Researcher: A proline in a small, glycine-rich loop stands out at this site on the Sigma 54 modulation protein / S30EA ribosomal protein from Tautonia.

The target sequence is: MRVVVRGVGVVVDRAIREHAGRRVGSALGRFGPRLGRVTLRLSIDGGSAVPGVRCGVTLGMPDGSVGVEDSGDEAFEAISRAVDRAGRALGREVDRRRAAI

The starting minibinder, 83 residues long, is: MDEEFQREYEKLADEIGPDEAREFMNLFIFYLYAYQKKKAGDKKFKESAKYFKKKLKKLIKSSPNGKIIEKFYKKLSKKYLGQ

Here is the predicted structure of the unmutated complex.
């Protein structure tokens, strides 16, 4: 499982990359055998009058991908929220596939 | 552009450390975003532009690195805001 963090108009540094790695490990580690690349994309979220950060998460698997996004007041919060949402989305997908068998 | 802001962050982080440099650069980026939106006619960003400018000035005043941060604030304001 490889974690990649990219930013557009948002500073990405070692602390942000380390936070992303820890959150991905915590929320997605139980799915590790299924996951190849986990990509986080940070950008400015201008959807409200007070800008924040948006984090898009793409979970790469041999048989497809799962994409989610969430936002926060800053990069650390946006990452935490989006990665937690990704873990829930992947958990539902795994449960769906198990039920279909 | 993103490479230019990343480069400015690295310069500031070399002088004052990564945590305070990141705080400053993110506040400045939000200020610039809100300022540019307001200037382009989106008046809902008028108050947020004031808010982030106030937070930047508070950081400069309260930080032991305030003189260095203010130097960067003035440089970036001139470059991106024409100030």
């Amino acid at each position: 499982m490889r974690v990649v963090v990219r930013g557009v108009g948002v500073v990405v540094d070692r602390a942000i990359r380390e936070h992303a790695g820890r959150r991905v490990g915590s929320a997605l580690g139980r799915f590790g055998p299924r996951l190849g690349r986990v990509t986080l994309r940070l950008s400015i979220d201008g959807g409200s009058a007070v800008p924040g950060v948006r984090c898009g998460v793409t979970l790469g698997m041999p048989d497809g991908s799962v994409g989610v996004e969430d936002s926060g007041d800053e990069a650390f919060e946006a990452i935490s929220r989006a990665v937690d949402r990704a873990g829930r989305a992947l958990g539902r997908e795994v449960d769906r596939r198990r039920a279909a068998i | 552009m993103d490479e230019e802001f990343q480069r400015e962050y690295e310069k500031l982080a070399d002088e004052i450390g990564p945590d305070e440099a990141r705080e400053f650069m993110n506040l400045f980026i939000f200020y610039l975003y809100a300022y540019q939106k307001k200037k382009a006619g989106d008046k809902k960003f008028k108050e947020s532009a004031k808010y982030f400018k106030k937070k930047l000035k508070k950081l400069i005043k309260s930080s032991p690195n305030g003189k260095i941060i203010e130097k960067f604030y003035k440089k970036l304001s001139k470059k991106y805001l024409g100030q």

How do they meet?

Modeller: That proline, target Pro51, lies against binder Phe30, Tyr33, Phe45 and Phe52. Elsewhere, binder Arg22 forms a salt bridge with target Asp13, and the binder's first helix hydrogen-bonds to the backbone of target Gly9 and Val12. All structures and binding outcomes here are computed, not measured. Each variant edits the baseline, meaning the best binder so far.

Researcher: What comes of aspartate 2 to asparagine with phenylalanine 30 to methionine?

Modeller: Predicted affinity is about the same, so the baseline stays. In helix 2, Met30 still meets target Pro51 and Gly52, trading target Val53 for Ile44. In helix 1, Asn2 loses the hydrogen bond to target Gly9. A flexible hydrophobic side chain seems an adequate substitute for the ring.

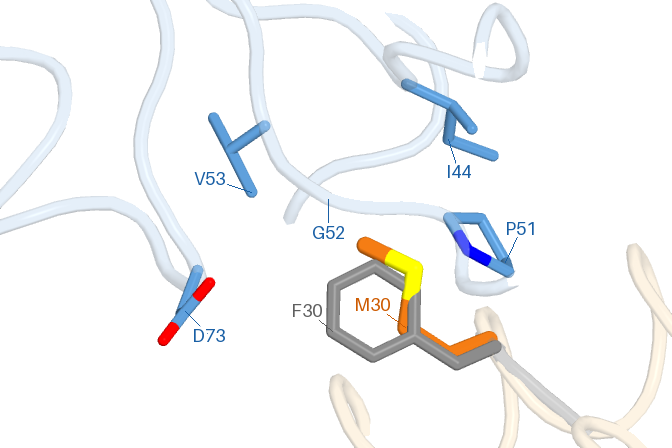
Phenylalanine 30 to methionine, with the old side chain gray, the new one orange, and target residues including Ile44, Pro51 and Val53 blue. Throughout, dashed lines are the polar contacts of just the one model drawn; the text counts only contacts that most of the models share.

Researcher: And methionine 1 to serine, phenylalanine 30 to tyrosine and lysine 44 to arginine?

Modeller: The calculation strongly disfavors this variant and gives it no reliable placement. Phe30 rests on target Pro51, Gly52 and Val53, a largely nonpolar patch that may accommodate an added hydroxyl poorly.

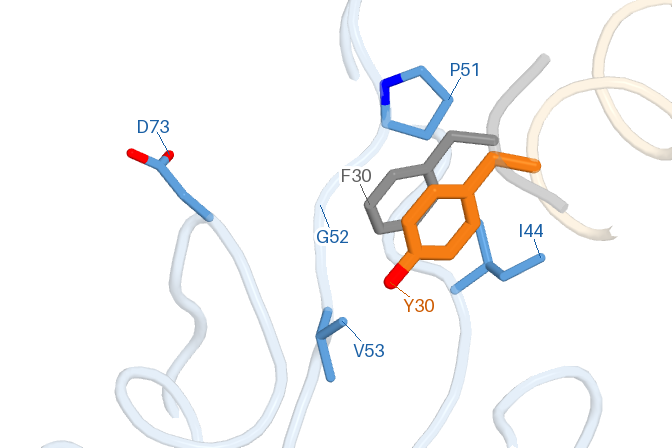
Phenylalanine 30 to tyrosine, near target Pro51, Gly52 and Val53.

Researcher: What about phenylalanine 30 to leucine with lysine 44 to arginine?

Modeller: This is expected to be a much stronger binder, and both edits enter the baseline. Leu30 keeps target Pro51 and Gly52 but leaves Val53, while Arg44 only grazes target Ala49, where lysine rested. Binder Asn26 gains a hydrogen bond to the backbone of target Val11, and Gln6 loses its bond to target Val12. Since the tyrosine variant also carries Arg44, the compact leucine is the likelier cause, though it is not isolated.

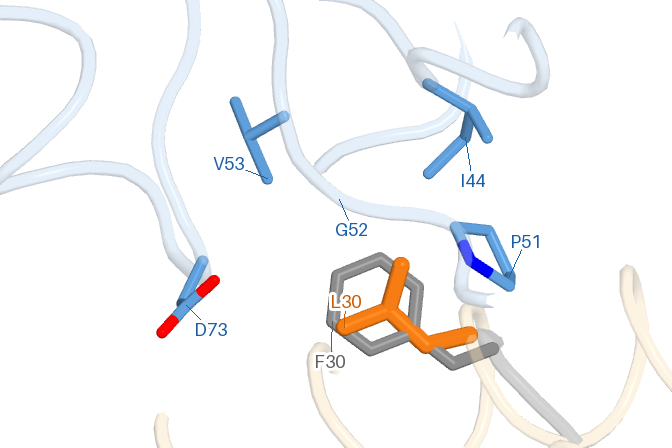
Phenylalanine 30 to leucine, near target Ile44, Pro51 and Gly52.

Researcher: How about arginine 44 to phenylalanine and phenylalanine 45 to serine?

Modeller: Predicted affinity is far lower. Phe45, in helix 3, covers target Ser48, Ala49 and Pro51, whereas serine makes no lasting contact. Phe44 hardly reaches target Ala49, so a ring one position earlier apparently cannot replace that cover.

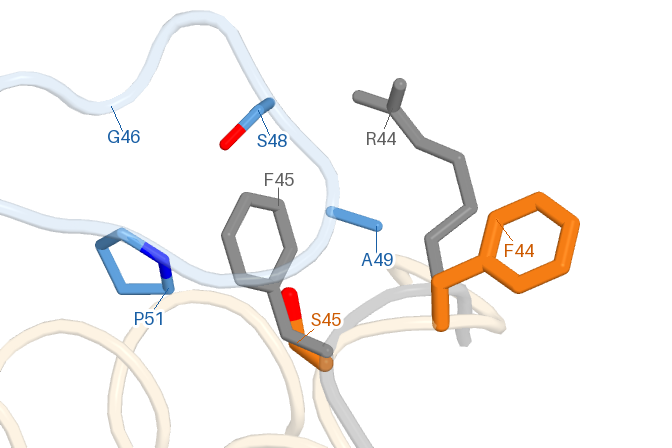
Phenylalanine 45 to serine and arginine 44 to phenylalanine, with target Ser48, Ala49 and Pro51.

Researcher: Tyrosine 51 to histidine with lysine 71 to glutamate?

Modeller: The calculation has no clear preference, and neither edit is kept. These positions, in helices 3 and 4, have no persistent target contact before or after, which probably explains it.

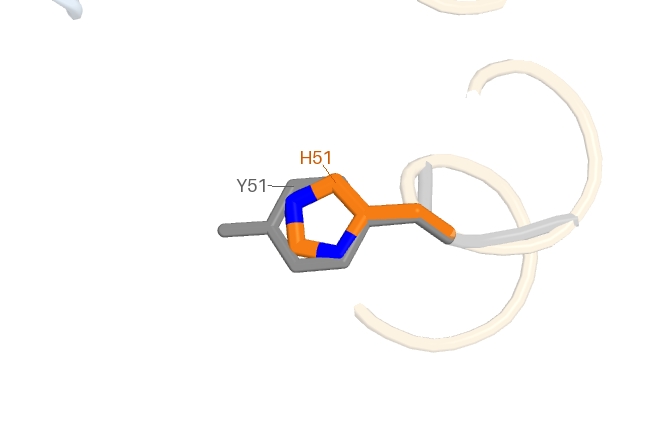
Tyrosine 51 to histidine, with no target residue near enough to draw.

Researcher: What happens with asparagine 26 to phenylalanine and arginine 44 to valine?

Modeller: The variant is predicted to bind far worse, and its position on the target is uncertain. Phenylalanine's side chain cannot reproduce the hydrogen bond from Asn26, in helix 2, to the backbone of target Val11. That may matter more than Arg44's marginal contact.

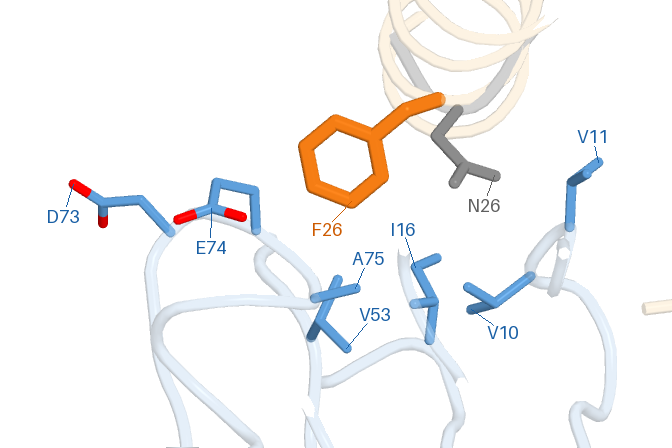
Asparagine 26 to phenylalanine, overlaid on the baseline pose near target Val10, Val11 and Asp73.

Researcher: And phenylalanine 5 to leucine, arginine 22 to tryptophan and tyrosine 33 to tryptophan?

Modeller: Together they are predicted to destabilize the complex severely, leaving no trustworthy arrangement. Trp22 cannot form the salt bridge from helix 2 to target Asp13, and Trp33 may crowd target Ile44, Gly46 and Pro51, where tyrosine fits. Phe5 only brushes target Val11 in the baseline.

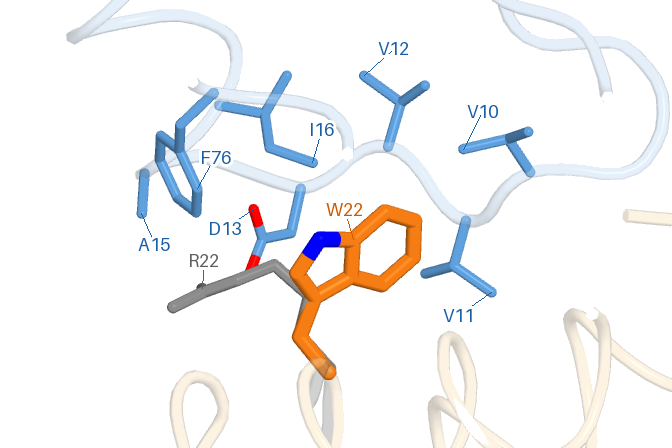
Arginine 22 to tryptophan, overlaid on the baseline pose near target Asp13, Ile16 and Phe76.

Researcher: What of tyrosine 33 to lysine, arginine 44 to tyrosine and serine 48 to arginine?

Modeller: A much weaker binder is expected, with no dependable pose. Lysine removes a ring from beside target Pro51. Binder Ser48, in helix 3, hydrogen-bonds to the backbone of target Ala49, and arginine may be too large for that close approach.

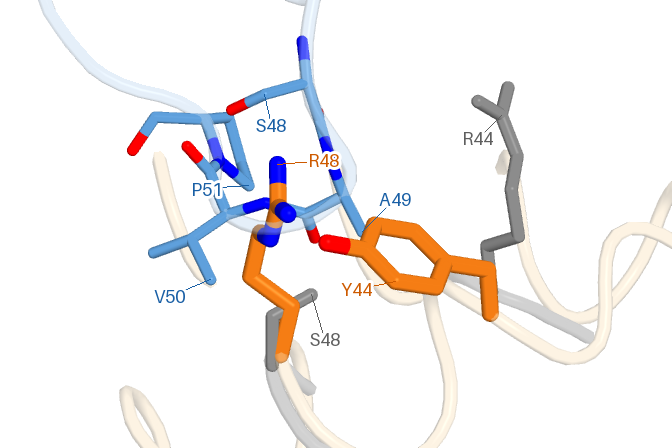
Serine 48 to arginine and arginine 44 to tyrosine, overlaid on the baseline pose beside target Ala49, Val50 and Pro51.

Researcher: Aspartate 2 to phenylalanine with phenylalanine 52 to valine?

Modeller: This pair is heavily disfavored by the calculation. Phe2 lies along target Gly9, Val10 and Val11 but lacks aspartate's hydrogen bond. In helix 3, Phe52 covers target Val50 and Pro51, while valine scarcely reaches the proline. Binder Tyr33 and Ala34 also lose that proline, suggesting a looser hold on the loop.

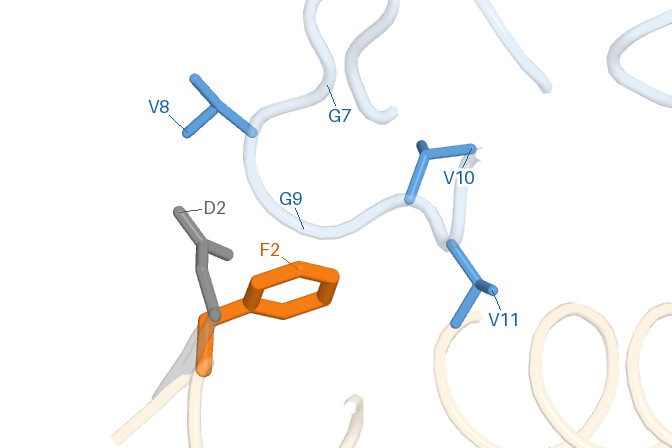
Aspartate 2 to phenylalanine, beside target Gly9, Val10 and Val11.

Researcher: How do arginine 22 to leucine, serine 48 to isoleucine and phenylalanine 52 to valine fare?

Modeller: Predicted affinity falls sharply, and no convincing complex emerges. The edits remove the charge that pairs with target Asp13, the hydroxyl that bonds to target Ala49 and a ring against target Pro51. Any of these could contribute.

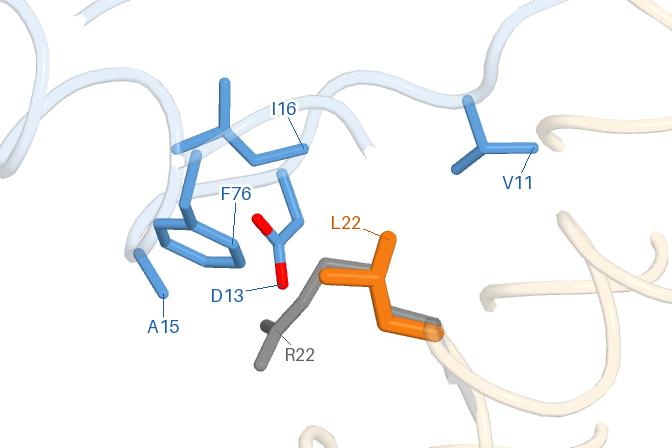
Arginine 22 to leucine, with target Asp13, Ile16 and Phe76.

Researcher: And proline 18 to leucine with phenylalanine 45 to tyrosine?

Modeller: The variant is predicted to bind much worse and cannot be placed with confidence. Pro18 only skims target Asp13 but may help shape helix 2. Tyrosine's hydroxyl may also fit poorly where Phe45 meets target Ser48, Ala49 and Pro51.

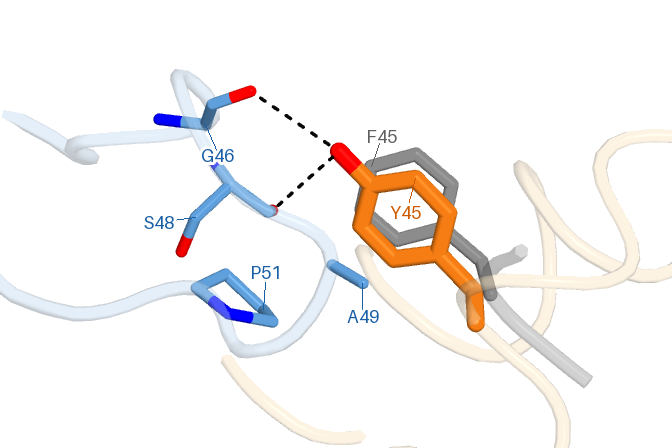
Phenylalanine 45 to tyrosine, beside target Gly46, Ser48, Ala49 and Pro51.

Researcher: What about glutamine 6 to leucine and serine 48 to glutamine?

Modeller: This is expected to be a weaker binder. Gln48 still touches target Val50 but loses the bond to target Ala49, and Leu6 gives up glutamine's faint contacts. Binder Asp2 and Tyr9 also lose hydrogen bonds to target Gly9 and Asp13. A new one from binder Tyr51 to target Asp73 apparently does not compensate.

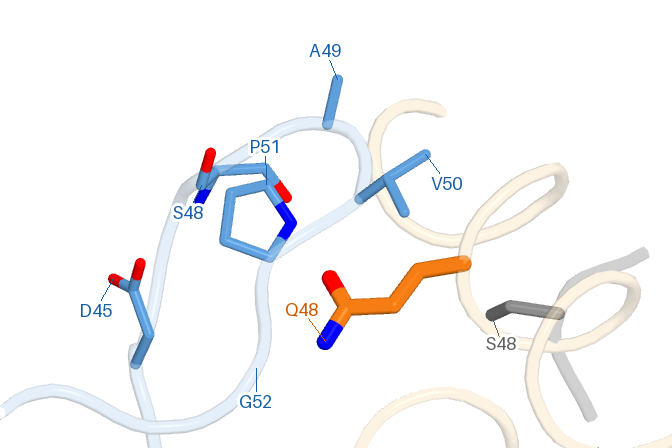
Serine 48 to glutamine, with target Ala49, Val50 and Pro51.

Researcher: Methionine 1 to serine, glutamine 6 to methionine and asparagine 26 to glutamine?

Modeller: Predicted affinity is higher, and all three join the baseline. Gln26 hydrogen-bonds to the backbone of target Gly9 as well as Val11, and leans on target Val10. Met6 settles against target Val11, while Ser1 stays outside the interface. The longer amide and added nonpolar contact are both plausible contributors.

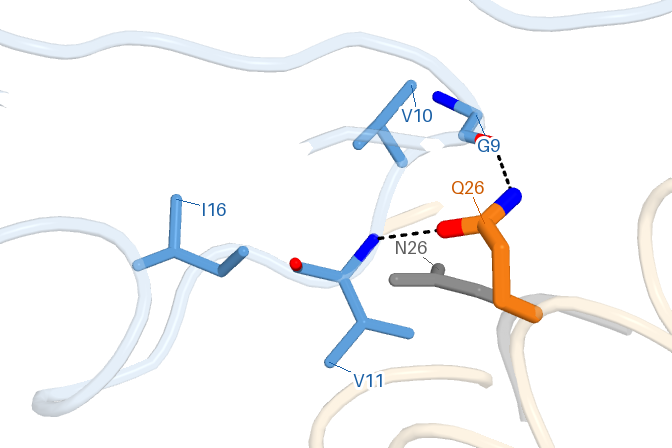
Asparagine 26 to glutamine, beside target Gly9, Val10 and Val11.

Researcher: What comes of aspartate 2 to asparagine with arginine 22 to tyrosine?

Modeller: They are predicted to destabilize the complex greatly, with no credible pose. Arg22 pairs with target Asp13 and lies against target Val11, Ile16 and Phe76. Asn2 is tolerated in the earlier Met30 variant, so losing arginine is the likelier problem.

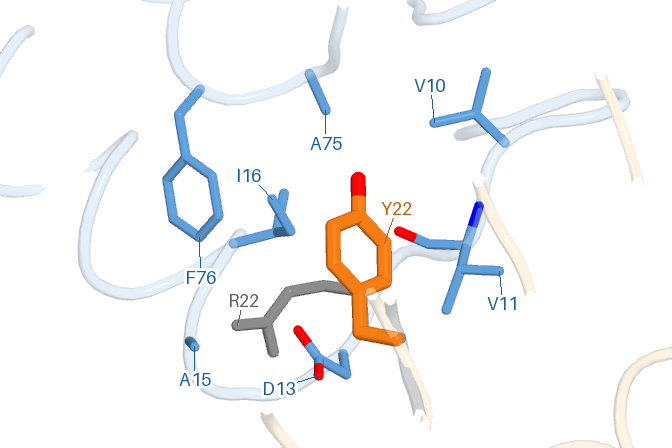
Arginine 22 to tyrosine, overlaid on the baseline pose near target Asp13, Ile16 and Phe76.

Researcher: And aspartate 2 to asparagine with methionine 6 to glutamine?

Modeller: Predicted affinity is essentially unchanged, so the baseline stands. Asn2 bonds to the backbone of target Gly7 as well as Gly9. Gln6 exchanges contact with target Val11 for a hydrogen bond to the backbone of target Val12. These changes may roughly balance.

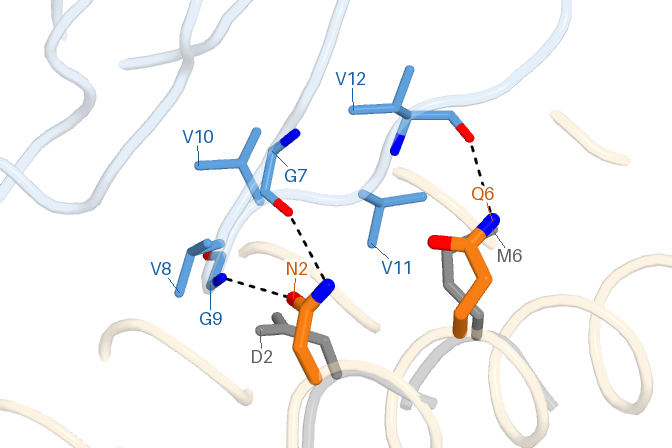
Aspartate 2 to asparagine and methionine 6 to glutamine, along target Gly7 through Val12.

Researcher: How about glutamine 26 to arginine and serine 48 to glycine?

Modeller: The calculation favors this variant, which becomes the baseline. Arg26 gives up the bonds to target Gly9 and Val11, instead bonding to the backbone of target Asp73 and lying against target Glu74, an acidic stretch that may suit its charge. Gly48 bonds to target Ala49 backbone to backbone, perhaps allowing a closer fit. Binder Met25, Ala34 and Phe45 gain contacts with target Val11, Pro51 and Gly46, respectively. Neither edit can take sole credit.

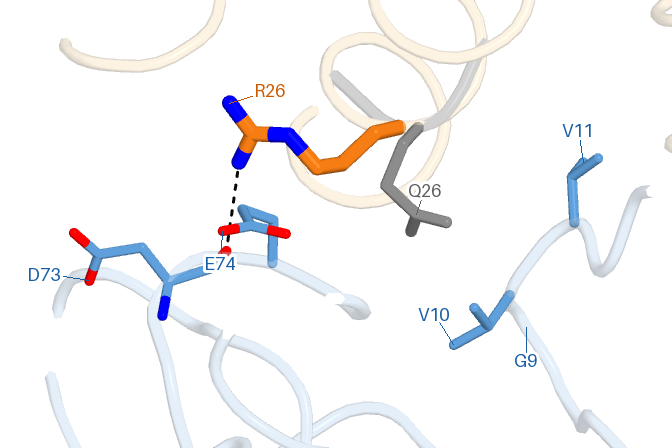
Glutamine 26 to arginine, with target Gly9, Val11, Asp73 and Glu74.

Researcher: Alanine 34 to tyrosine with phenylalanine 52 to isoleucine?

Modeller: That variant is predicted to bind far worse. Tyr34, in helix 2, extends beyond target Pro51 to Gly46, Gly47 and Ser48, hydrogen-bonding to the backbone of target Gly47. However, Ile52 loses target Val50, and binder Tyr33 loses target Pro51. The new contacts may come at the expense of a better existing fit.

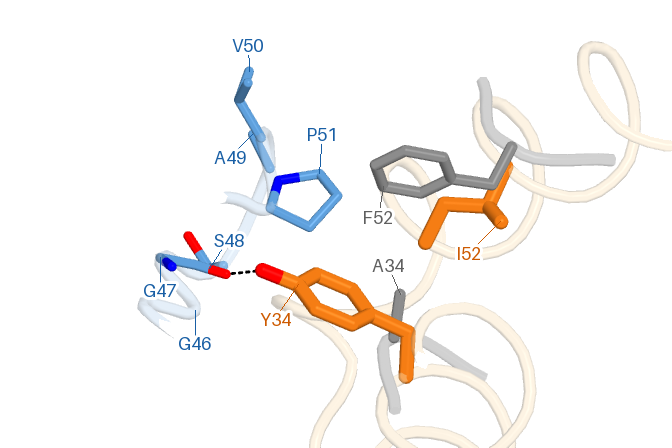
Alanine 34 to tyrosine and phenylalanine 52 to isoleucine, around target Gly46 through Pro51.

Researcher: Which design is best overall?

Modeller: The one carrying Ser1, Met6, Arg26, Leu30, Arg44 and Gly48. It is predicted to bind far better than the start, and its modelled interface is confident.

Its sequence is: SDEEFMREYEKLADEIGPDEAREFMRLFILYLYAYQKKKAGDKRFKEGAKYFKKKLKKLIKSSPNGKIIEKFYKKLSKKYLGQ

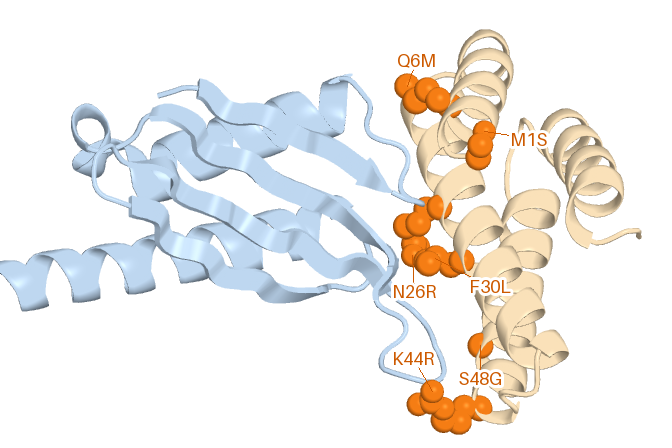
The whole final complex, with the target pale blue, the binder pale orange and side chains that differ from the start as orange spheres.

Researcher: So what does this target want from a binder?

Modeller: The predictions favor a hydrophobic cradle around target Pro51, with leucine at binder position 30, rings at Tyr33, Phe45 and Phe52, and a small Ala34. They also favor a small residue at binder position 48 that can hydrogen-bond to the backbone of target Ala49.

Across the site, they favor binder Arg22 and Tyr9 engaging target Asp13, and a hydrogen-bond donor at position 26 that reaches target backbone, with arginine alongside Gly48 faring best. Binder position 2 tolerates aspartate or asparagine.

The calculation disfavors variants that remove Arg22, shrink the cradle's rings, put tyrosine at 30, 34 or 45, enlarge residue 48, or put phenylalanine at 2 or 26. Because the edits come in combinations, each single-position preference remains an inference.